Mutations at the interface between an antibody Fv and a DUF2185 domain-containing protein

The target was a bacterial DUF2185 domain-containing protein, with the sequence: MNIFNYELDSTVLTTSYIISDRLPILLVFHDNDDSGIAWQFHAGNGDYSEDKLKLVSLGQILAIDPTISQLGNLPLGYKAVRKSINDRWEYLPQ

The starting heavy (HC) and light (LC) chains, each numbered sequentially, were: VH: QVQLVQSGAEVKKPGASVKVSCKASGYTFTRSQINWVRQAPGQGLEWIGWISGYSGRTKYNEKFKGRVTMTRDTSISTAYMELSRLRSDDTAVYYCATKSIEVDSEFYYWGQGTLVTVSS VL: DIQMTQSPSSLSASVGDRVTITCKASQNINDDLAWFQQKPGKAPKALIYSATSLQSGVPSRFSGSGSGTDFTLTISSLQPEDFATYYCQQDYSGPYTFGQGTKLEIK

In silico complex, binder last:
Amino acid sequence: MNIFNYELDSTVLTTSYIISDRLPILLVFHDNDDSGIAWQFHAGNGDYSEDKLKLVSLGQILAIDPTISQLGNLPLGYKAVRKSINDRWEYLPQ
Amino acid sequence: QVQLVQSGAEVKKPGASVKVSCKASGYTFTRSQINWVRQAPGQGLEWIGWISGYSGRTKYNEKFKGRVTMTRDTSISTAYMELSRLRSDDTAVYYCATKSIEVDSEFYYWGQGTLVTVSS
Amino acid sequence: DIQMTQSPSSLSASVGDRVTITCKASQNINDDLAWFQQKPGKAPKALIYSATSLQSGVPSRFSGSGSGTDFTLTISSLQPEDFATYYCQQDYSGPYTFGQGTKLEIK
């Protein structure tokens, strides 16, 4: 079950806003960084301080929000945004 | 096992700089946040700042901003803290402490400490 | 800055006693609180992270509770090796401030 061509145990970046505070995922980046992380999942709440940074598995993100599976075609170098969990994703170049 | 090994004690004159190293082993260095904390003789713990092993970004306690620089070298799993324009009230034991940023592998470990003595 | 206030500043207790130490944050920090033990001449050692999670290798007589602003470290049956100074620290928002410490002495 690898909807992003990545293994479910692949390491991805998120924040404690998602993991602990249970805010909705509203902003997603698909971009390779220098550490080998290709995916980032954010609340889109304007606070991107690394105080809040967490590393998790892709499978954990999908368990938290199955609607992430809708991003299977998000190209490398793009981000996806939505206004709420019930709105469609909009793909934008980074 | 997670281990942090710090560089040895330093004696400095006022106005000098000191650079303390912190070598990590037993975990993935780039998946941690390295904090620096000091403790003056007979005093409590004071947070200086952190450096991300992941990104190299830093956050400093404003008390030290302008005098502190934190860096890391991921190829040798080592963090550094440099404190400049030393004064006698900078005499303290300086600790590094590593926090995992991996949800499934949470831990918090400290180095052994580095005594920095600033005296005329 | 978030201030962390520990109570008491010191206490004496006997082996076998139940001991509680409290830590109060000046604002909500969710569960972003850690407890440390420091023995004289030694580095601090983490006991509890995320308010309630026991660090690996720490005896089960140690426990943490609370969320928001009010937190407690409990030692259910005090042992001779528990003589130390205890600190709380918030890691909700930098600067990651510490409480002033609680010195625990054995009667």

All structures and binding outcomes described here were computed rather than measured.

Introducing HC S55A, R57P and D104P loosened predicted binding. Ser55 had hydrogen-bonded to target Glu50 and Asp104 to target Gln60, and neither replacement had a polar side chain to do so. Pro57 still lay against Glu50, but HC Trp50 and LC Tyr96 lost their hydrogen bonds to target Asp51. These losses probably explained the decline, and the starting design remained the current lead.

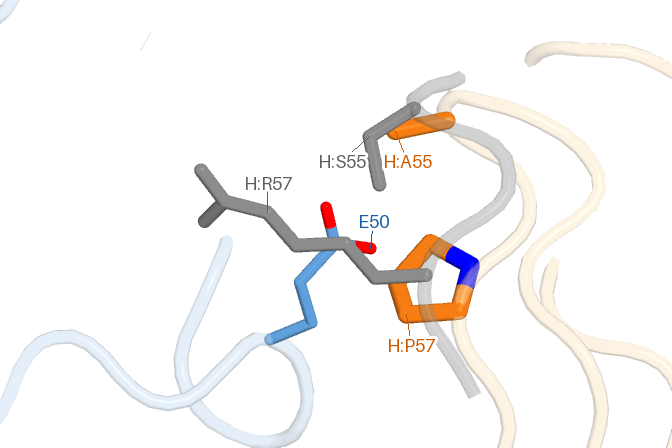
HC S55A and R57P beside target Glu50, with old side chains in gray, new ones in orange and target residues in blue. Only one of the repeated predictions is pictured each time, with dashes for its possible hydrogen bonds; a bond that most other predictions lack is treated as absent in the text.

The HC Y54L and E102L variant was expected to bind far less tightly than the current lead. Tyr54, in CDR-H2, had rested against target Leu13, Asp33, Ser35, Ile37 and Leu53 and hydrogen-bonded to Asp33, while Glu102, in CDR-H3, had contacted target Leu55. The variant could not be placed reliably on the target, leaving the responsible mutation unidentified.

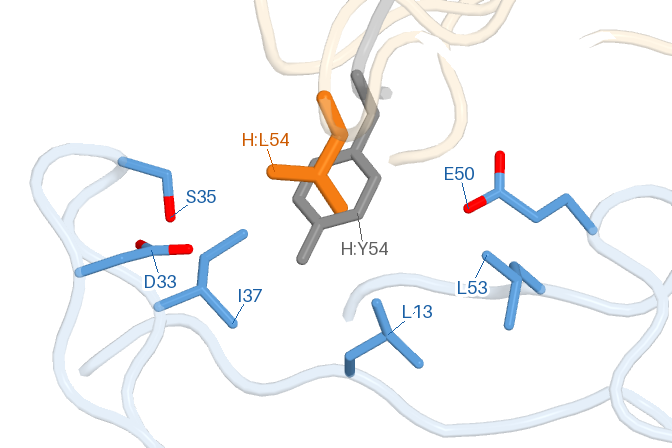
HC Y54L near target Leu13, Asp33, Ile37 and Leu53.

According to the prediction, HC Y54F with LC D32R made the binder worse at holding the target. Phenylalanine lacks the hydroxyl available for bonding to target Asp33, and arginine reversed a charge at the edge of target Lys52. Either could have been unfavorable, but the modelled arrangement was too uncertain to tell.

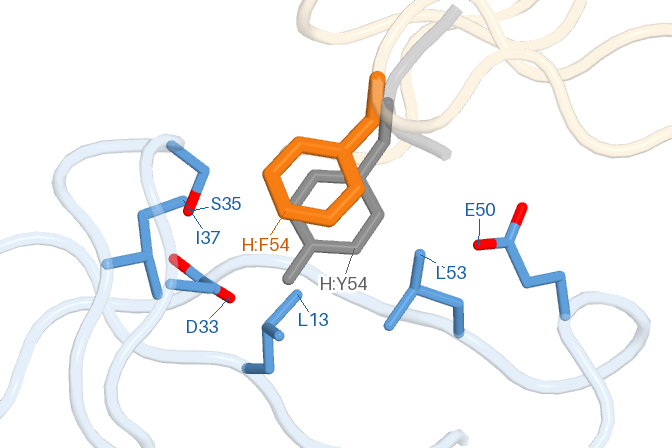
HC Y54F with target Leu13, Asp33, Ser35 and Ile37.

When HC R31H and Q33L were put into CDR-H1, predicted affinity rose. His31 kept the contact Arg31 had made with target Leu55 but gave up its hydrogen bond to target Thr11. Leu33 settled against target Asp51, which Gln33 had only grazed, and HC Ser52 added packing against target Glu50. Closer packing may have outweighed the polar losses, which included the HC Trp50 hydrogen bond and HC Lys59 salt bridge to Asp51. This variant became the current lead.

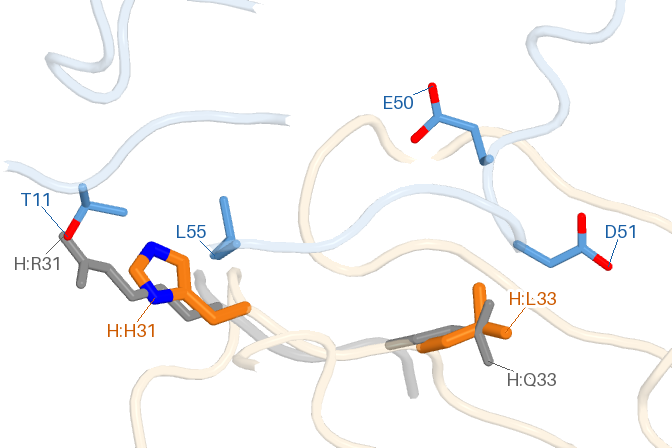
HC R31H and Q33L with target Thr11, Glu50, Asp51 and Leu55.

The combination of HC S52R, Y54F and D104Q was a large predicted setback. The original residues had hydrogen-bonded to target Glu50, Asp33 and Gln60, respectively, and no dependable complex emerged without them. Although arginine complements glutamate in charge, it may have been too large for the space Ser52 occupied.

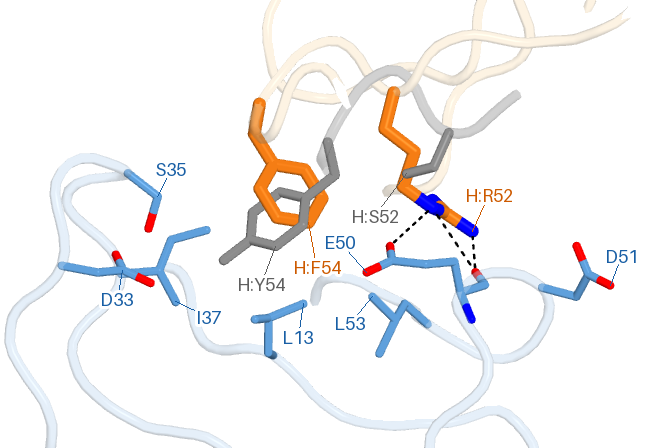
HC S52R and Y54F near target Asp33, Glu50, Asp51 and Leu53.

With HC S55M and R57L, computed binding deteriorated sharply. Ser55 had hydrogen-bonded to target Glu50, and Arg57 had lain against it. The new contacts were unresolved, but two hydrophobic side chains would be poor partners for a carboxylate.

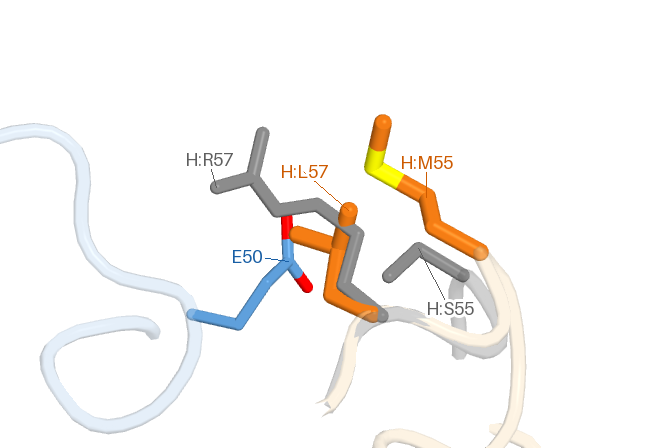
HC S55M and R57L beside target Glu50, with the variant laid onto the earlier design's pose.

Introducing HC H31V and D104F gave much looser predicted binding. Valine shortened the side chain that had contacted target Leu55, and phenylalanine could not reproduce the hydrogen bond from Asp104 to target Gln60. With no trustworthy structure, their effects could not be separated.

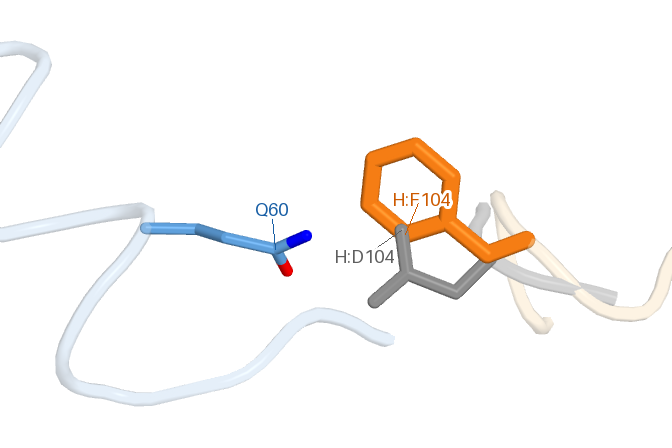
HC D104F beside target Gln60.

The variant carrying HC Y54D, HC D104T and LC Y92N was expected to bind far more weakly, and its position on the target was uncertain. Asp54 replaced a ring that had contacted target Leu13 and bonded to target Asp33, plausibly setting two negative charges together. Whether Thr104 still reached target Gln60, or Asn92 kept the backbone hydrogen bond to target Lys52, was unknown.

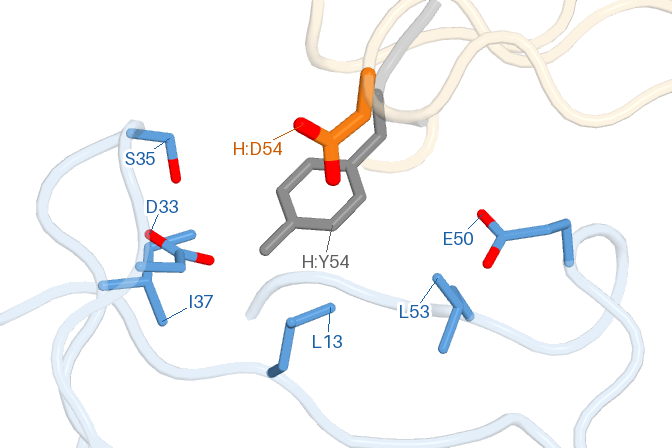
HC Y54D near target Leu13, Asp33 and Ile37, with the variant superimposed on the earlier design's pose.

According to the prediction, HC I101F with LC Y92N made the binder better at holding the target. In the current lead, Ile101 had packed against target Leu55; Phe101 covered both Leu53 and Leu55 and preserved the backbone hydrogen bond to Leu55. Asn92, in CDR-L3, kept its backbone bond to target Lys52. HC Tyr54 also gained contact with Leu53, and HC Glu106 formed a salt bridge with target Lys54. Fuller burial of the two strand leucines was a plausible explanation, although neither mutation was tested alone. Both were carried forward.

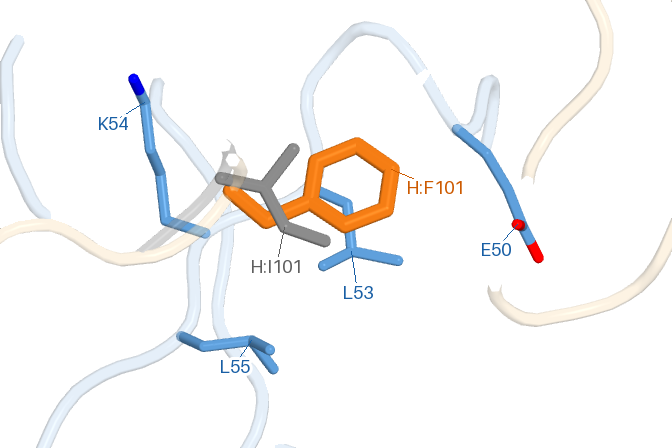
HC I101F against target Leu53, Lys54 and Leu55.

When HC S52Q, HC F101Y and LC D32N were combined, predicted affinity fell steeply, and no credible binding mode was found. Glutamine enlarged the small residue bonded to target Glu50, tyrosine added a hydroxyl to the ring lying on target Leu53 and Leu55, and asparagine removed a negative charge near target Lys52. Any of these could have contributed.

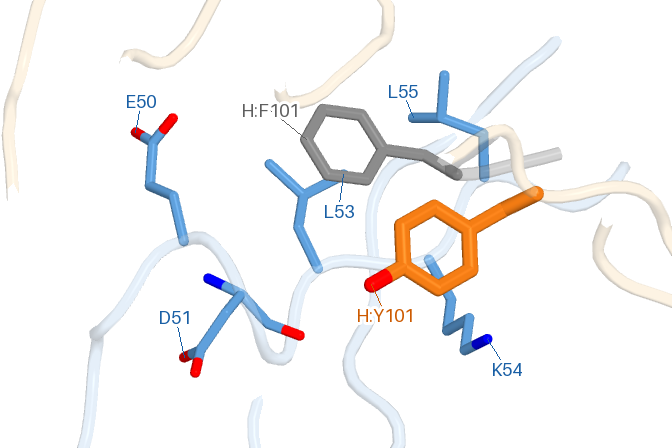
HC F101Y near target Glu50, Leu53 and Leu55, with the variant placed on the earlier design's pose.

The pairing of HC Y54L with LC N30K was predicted to be roughly neutral. Leu54 touched target Ile37 but gave up the tyrosine's contacts with Leu13, Asp33 and Leu53, including the hydrogen bond. In CDR-L1, where Asn30 had no stable partner in the current lead, Lys30 formed a salt bridge with target Asp21. HC Arg57 gained another with target Glu50. The gains apparently balanced the losses, and the current lead was retained.

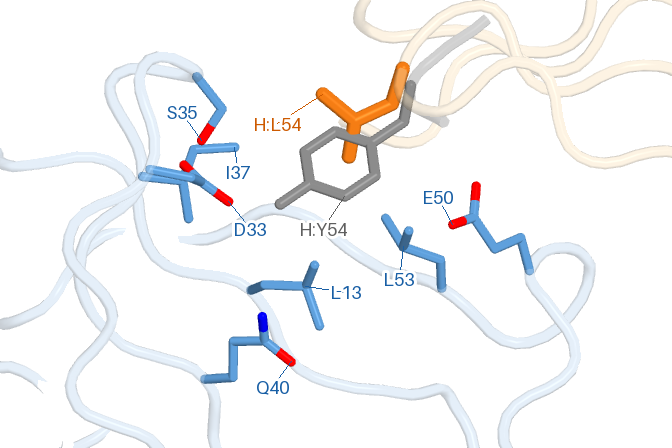
HC Y54L among target Leu13, Asp33, Ile37 and Leu53.

With HC F101L, HC E102L and LC D32E, computed binding deteriorated greatly. Leu101 still contacted target Leu53 and Leu55, Leu102 still contacted Leu55, and Glu32 only brushed target Ser16 and Lys52, so the mutated sites explained little. Elsewhere, despite a new backbone bond from LC Gly94 to target Asp51, target Lys54 lost its salt bridge with HC Glu106 and lay close to HC Lys99. This exchange of attraction for repulsion may have been costly.

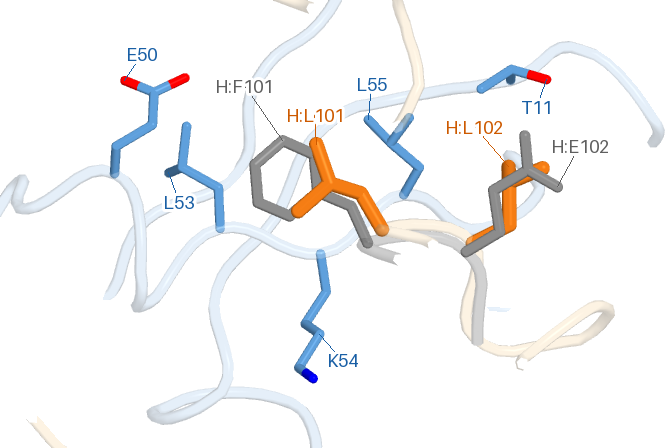
HC F101L and E102L with target Leu53, Lys54 and Leu55.

Introducing HC H31Y, F101N and E102V loosened predicted binding considerably. Tyr31 reached target Thr11 and Ile37 in addition to Leu55, and Val102 stayed against Leu55. Asn101, however, kept the backbone bond to Leu55 without packing on it, and HC Tyr54 lost contact with target Leu53. A small polar side chain probably covered these leucines poorly.

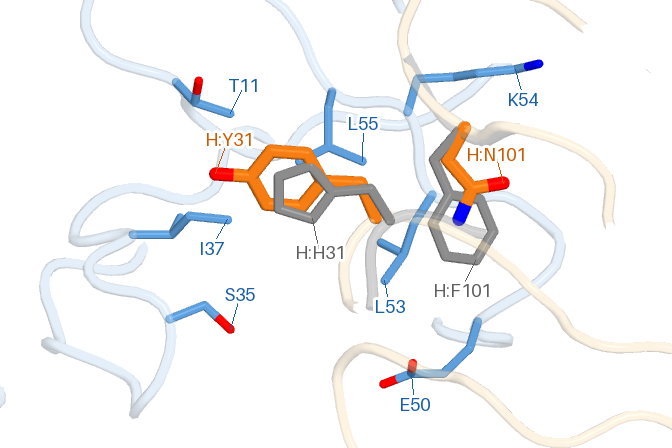
HC F101N and H31Y with target Thr11, Ile37, Leu53 and Leu55.

The HC S52R and R57Y variant was expected to bind much less tightly than the current lead. Ser52 had hydrogen-bonded to target Glu50, while Arg57 had only skirted it. The complex was poorly defined, as with the earlier S52R variant, which again suggested limited room at position 52.

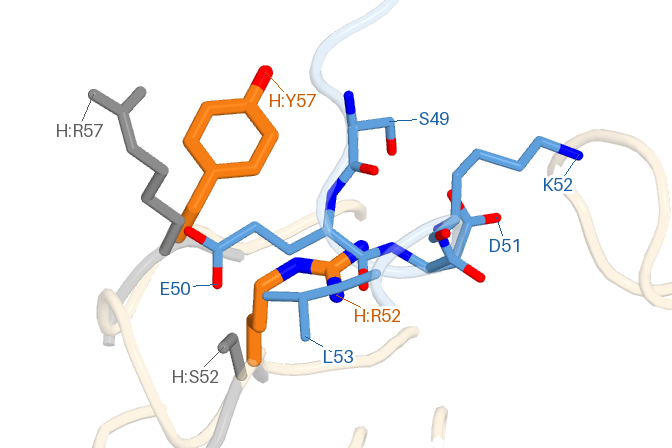
HC S52R and R57Y near target Ser49, Glu50 and Asp51, with the variant overlaid on the earlier design's pose.

According to the prediction, HC S52W with LC N92H made the binder far worse at holding the target. No reliable structure showed whether His92 kept the backbone bond to target Lys52. That bond does not require a particular side chain, so the bulk of tryptophan in place of the serine bonded to target Glu50 seemed the likelier cause.

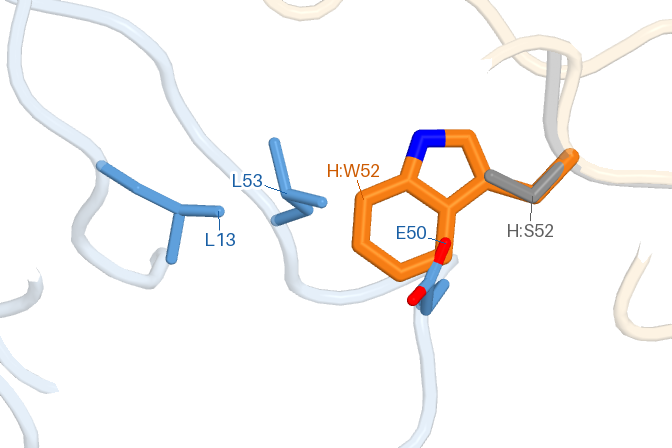
HC S52W near target Leu13, Glu50 and Leu53, with the variant laid onto the earlier design's pose.

When HC Y54W and LC N92K were put into the binder, predicted affinity fell. Trp54 spread over target Leu13, Ser35, Ile37 and Leu55 but lost Leu53 and the hydrogen bond to Asp33. Lys92 retained the backbone bond to target Lys52 and added a salt bridge with target Asp21. The contacts did not clearly explain the decline.

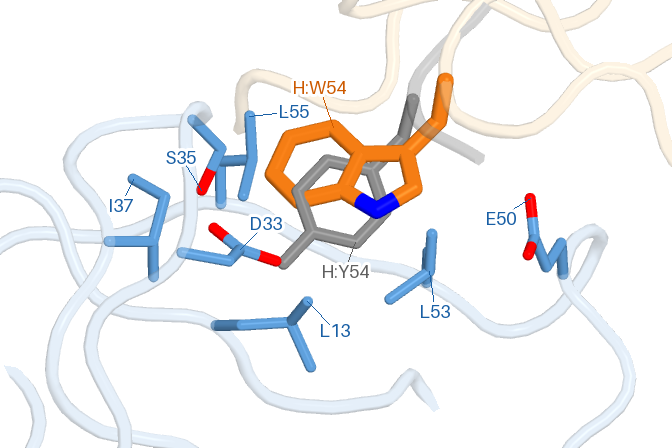
HC Y54W with target Leu13, Ser35, Ile37 and Leu55.

The combination of HC Y54L, HC E102R and LC N30K was a predicted improvement and became the current lead. Leu54 made only glancing contacts where tyrosine had packed and bonded to target Asp33. Lys30 and HC Arg57 again formed salt bridges with target Asp21 and Glu50, respectively, while HC Asp104 lost its bond to target Gln60. Only E102R distinguished this variant from the earlier neutral pair, so it accounted for the gain in that background. Arg102 packed against target Leu55 just as glutamate had, leaving the mechanism unclear, although a positive charge may have suited this acidic target better.

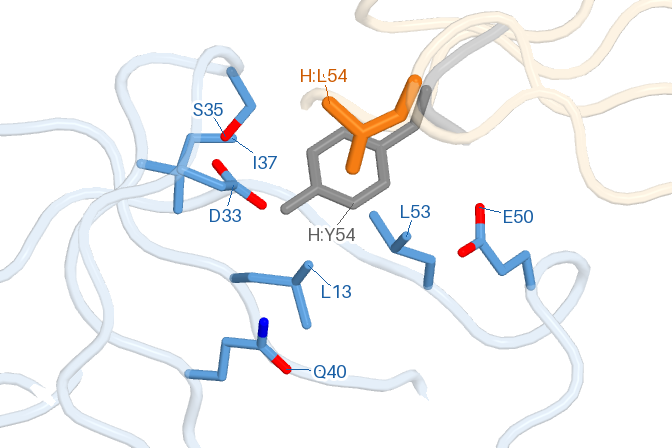
HC Y54L beside target Leu13, Ser35, Ile37, Glu50 and Leu53.

With HC R57T, HC R102N and LC Y96I, computed binding deteriorated severely. Thr57 lost the salt bridge with target Glu50, Asn102 scarcely reached target Leu55, and Ile96 gave up both the packing and the hydrogen bond that tyrosine had provided to target Asp51. The shorter side chains probably weakened three anchoring points at once.

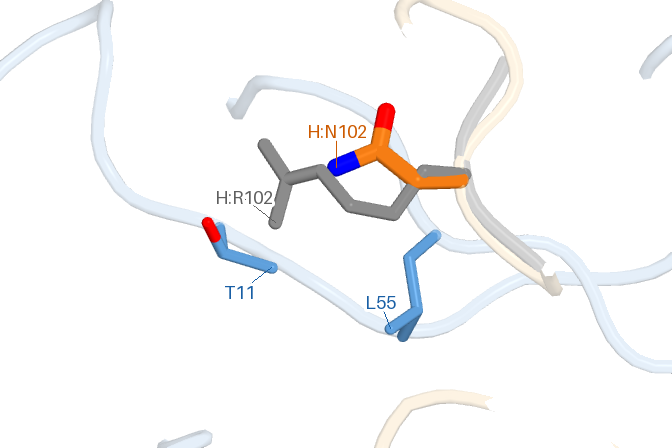
HC R102N near target Thr11 and Leu55.

The best design overall therefore carried HC R31H, Q33L, Y54L, I101F and E102R with LC N30K and Y92N. It had a confidently modelled interface and was predicted to bind far better than the starting design. Its sequences were: VH: QVQLVQSGAEVKKPGASVKVSCKASGYTFTHSLINWVRQAPGQGLEWIGWISGLSGRTKYNEKFKGRVTMTRDTSISTAYMELSRLRSDDTAVYYCATKSFRVDSEFYYWGQGTLVTVSS VL: DIQMTQSPSSLSASVGDRVTITCKASQNIKDDLAWFQQKPGKAPKALIYSATSLQSGVPSRFSGSGSGTDFTLTISSLQPEDFATYYCQQDNSGPYTFGQGTKLEIK

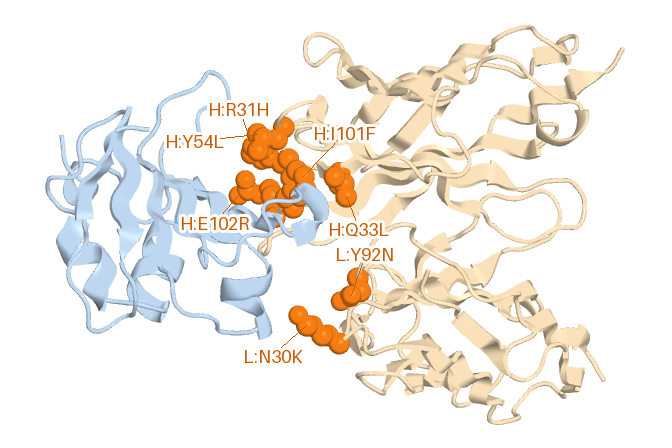
The final complex, with the target in pale blue, the binder in pale orange and side chains differing from the start as orange spheres.

Taken together, the predictions favored a binder that engaged both the target strand from Leu53 to Val56 and the acidic helical pair Glu50 and Asp51. Along the strand, HC Phe101 and Val103 made backbone hydrogen bonds to Leu55. The preferred side chains were a nonpolar ring at HC 101, histidine at HC 31 and arginine at HC 102, all against Leu55, with HC Glu106 countering target Lys54. Glu50 was best served by small hydroxyl-bearing residues at HC 52 and 55 and by arginine at HC 57. Asp51 was enclosed by HC Leu33, HC Trp50 and the hydrogen-bonding LC Tyr96. At the margin, LC Lys30 paired with target Asp21, and LC 92 held target Lys52 through its backbone.

The predictions disfavored larger residues at HC 52, loss of the polar partners of Glu50 and Asp51, and replacement of HC Phe101 or LC Asp32, although all such changes were tested alongside others. HC 54 accepted tyrosine or, in a suitable background, leucine, and the best design did without side-chain hydrogen bonds from HC 31, 54 and 104 to target Thr11, Asp33 and Gln60. What the models favored most consistently was close coverage of Leu53 and Leu55 together with an uncrowded polar setting for Glu50.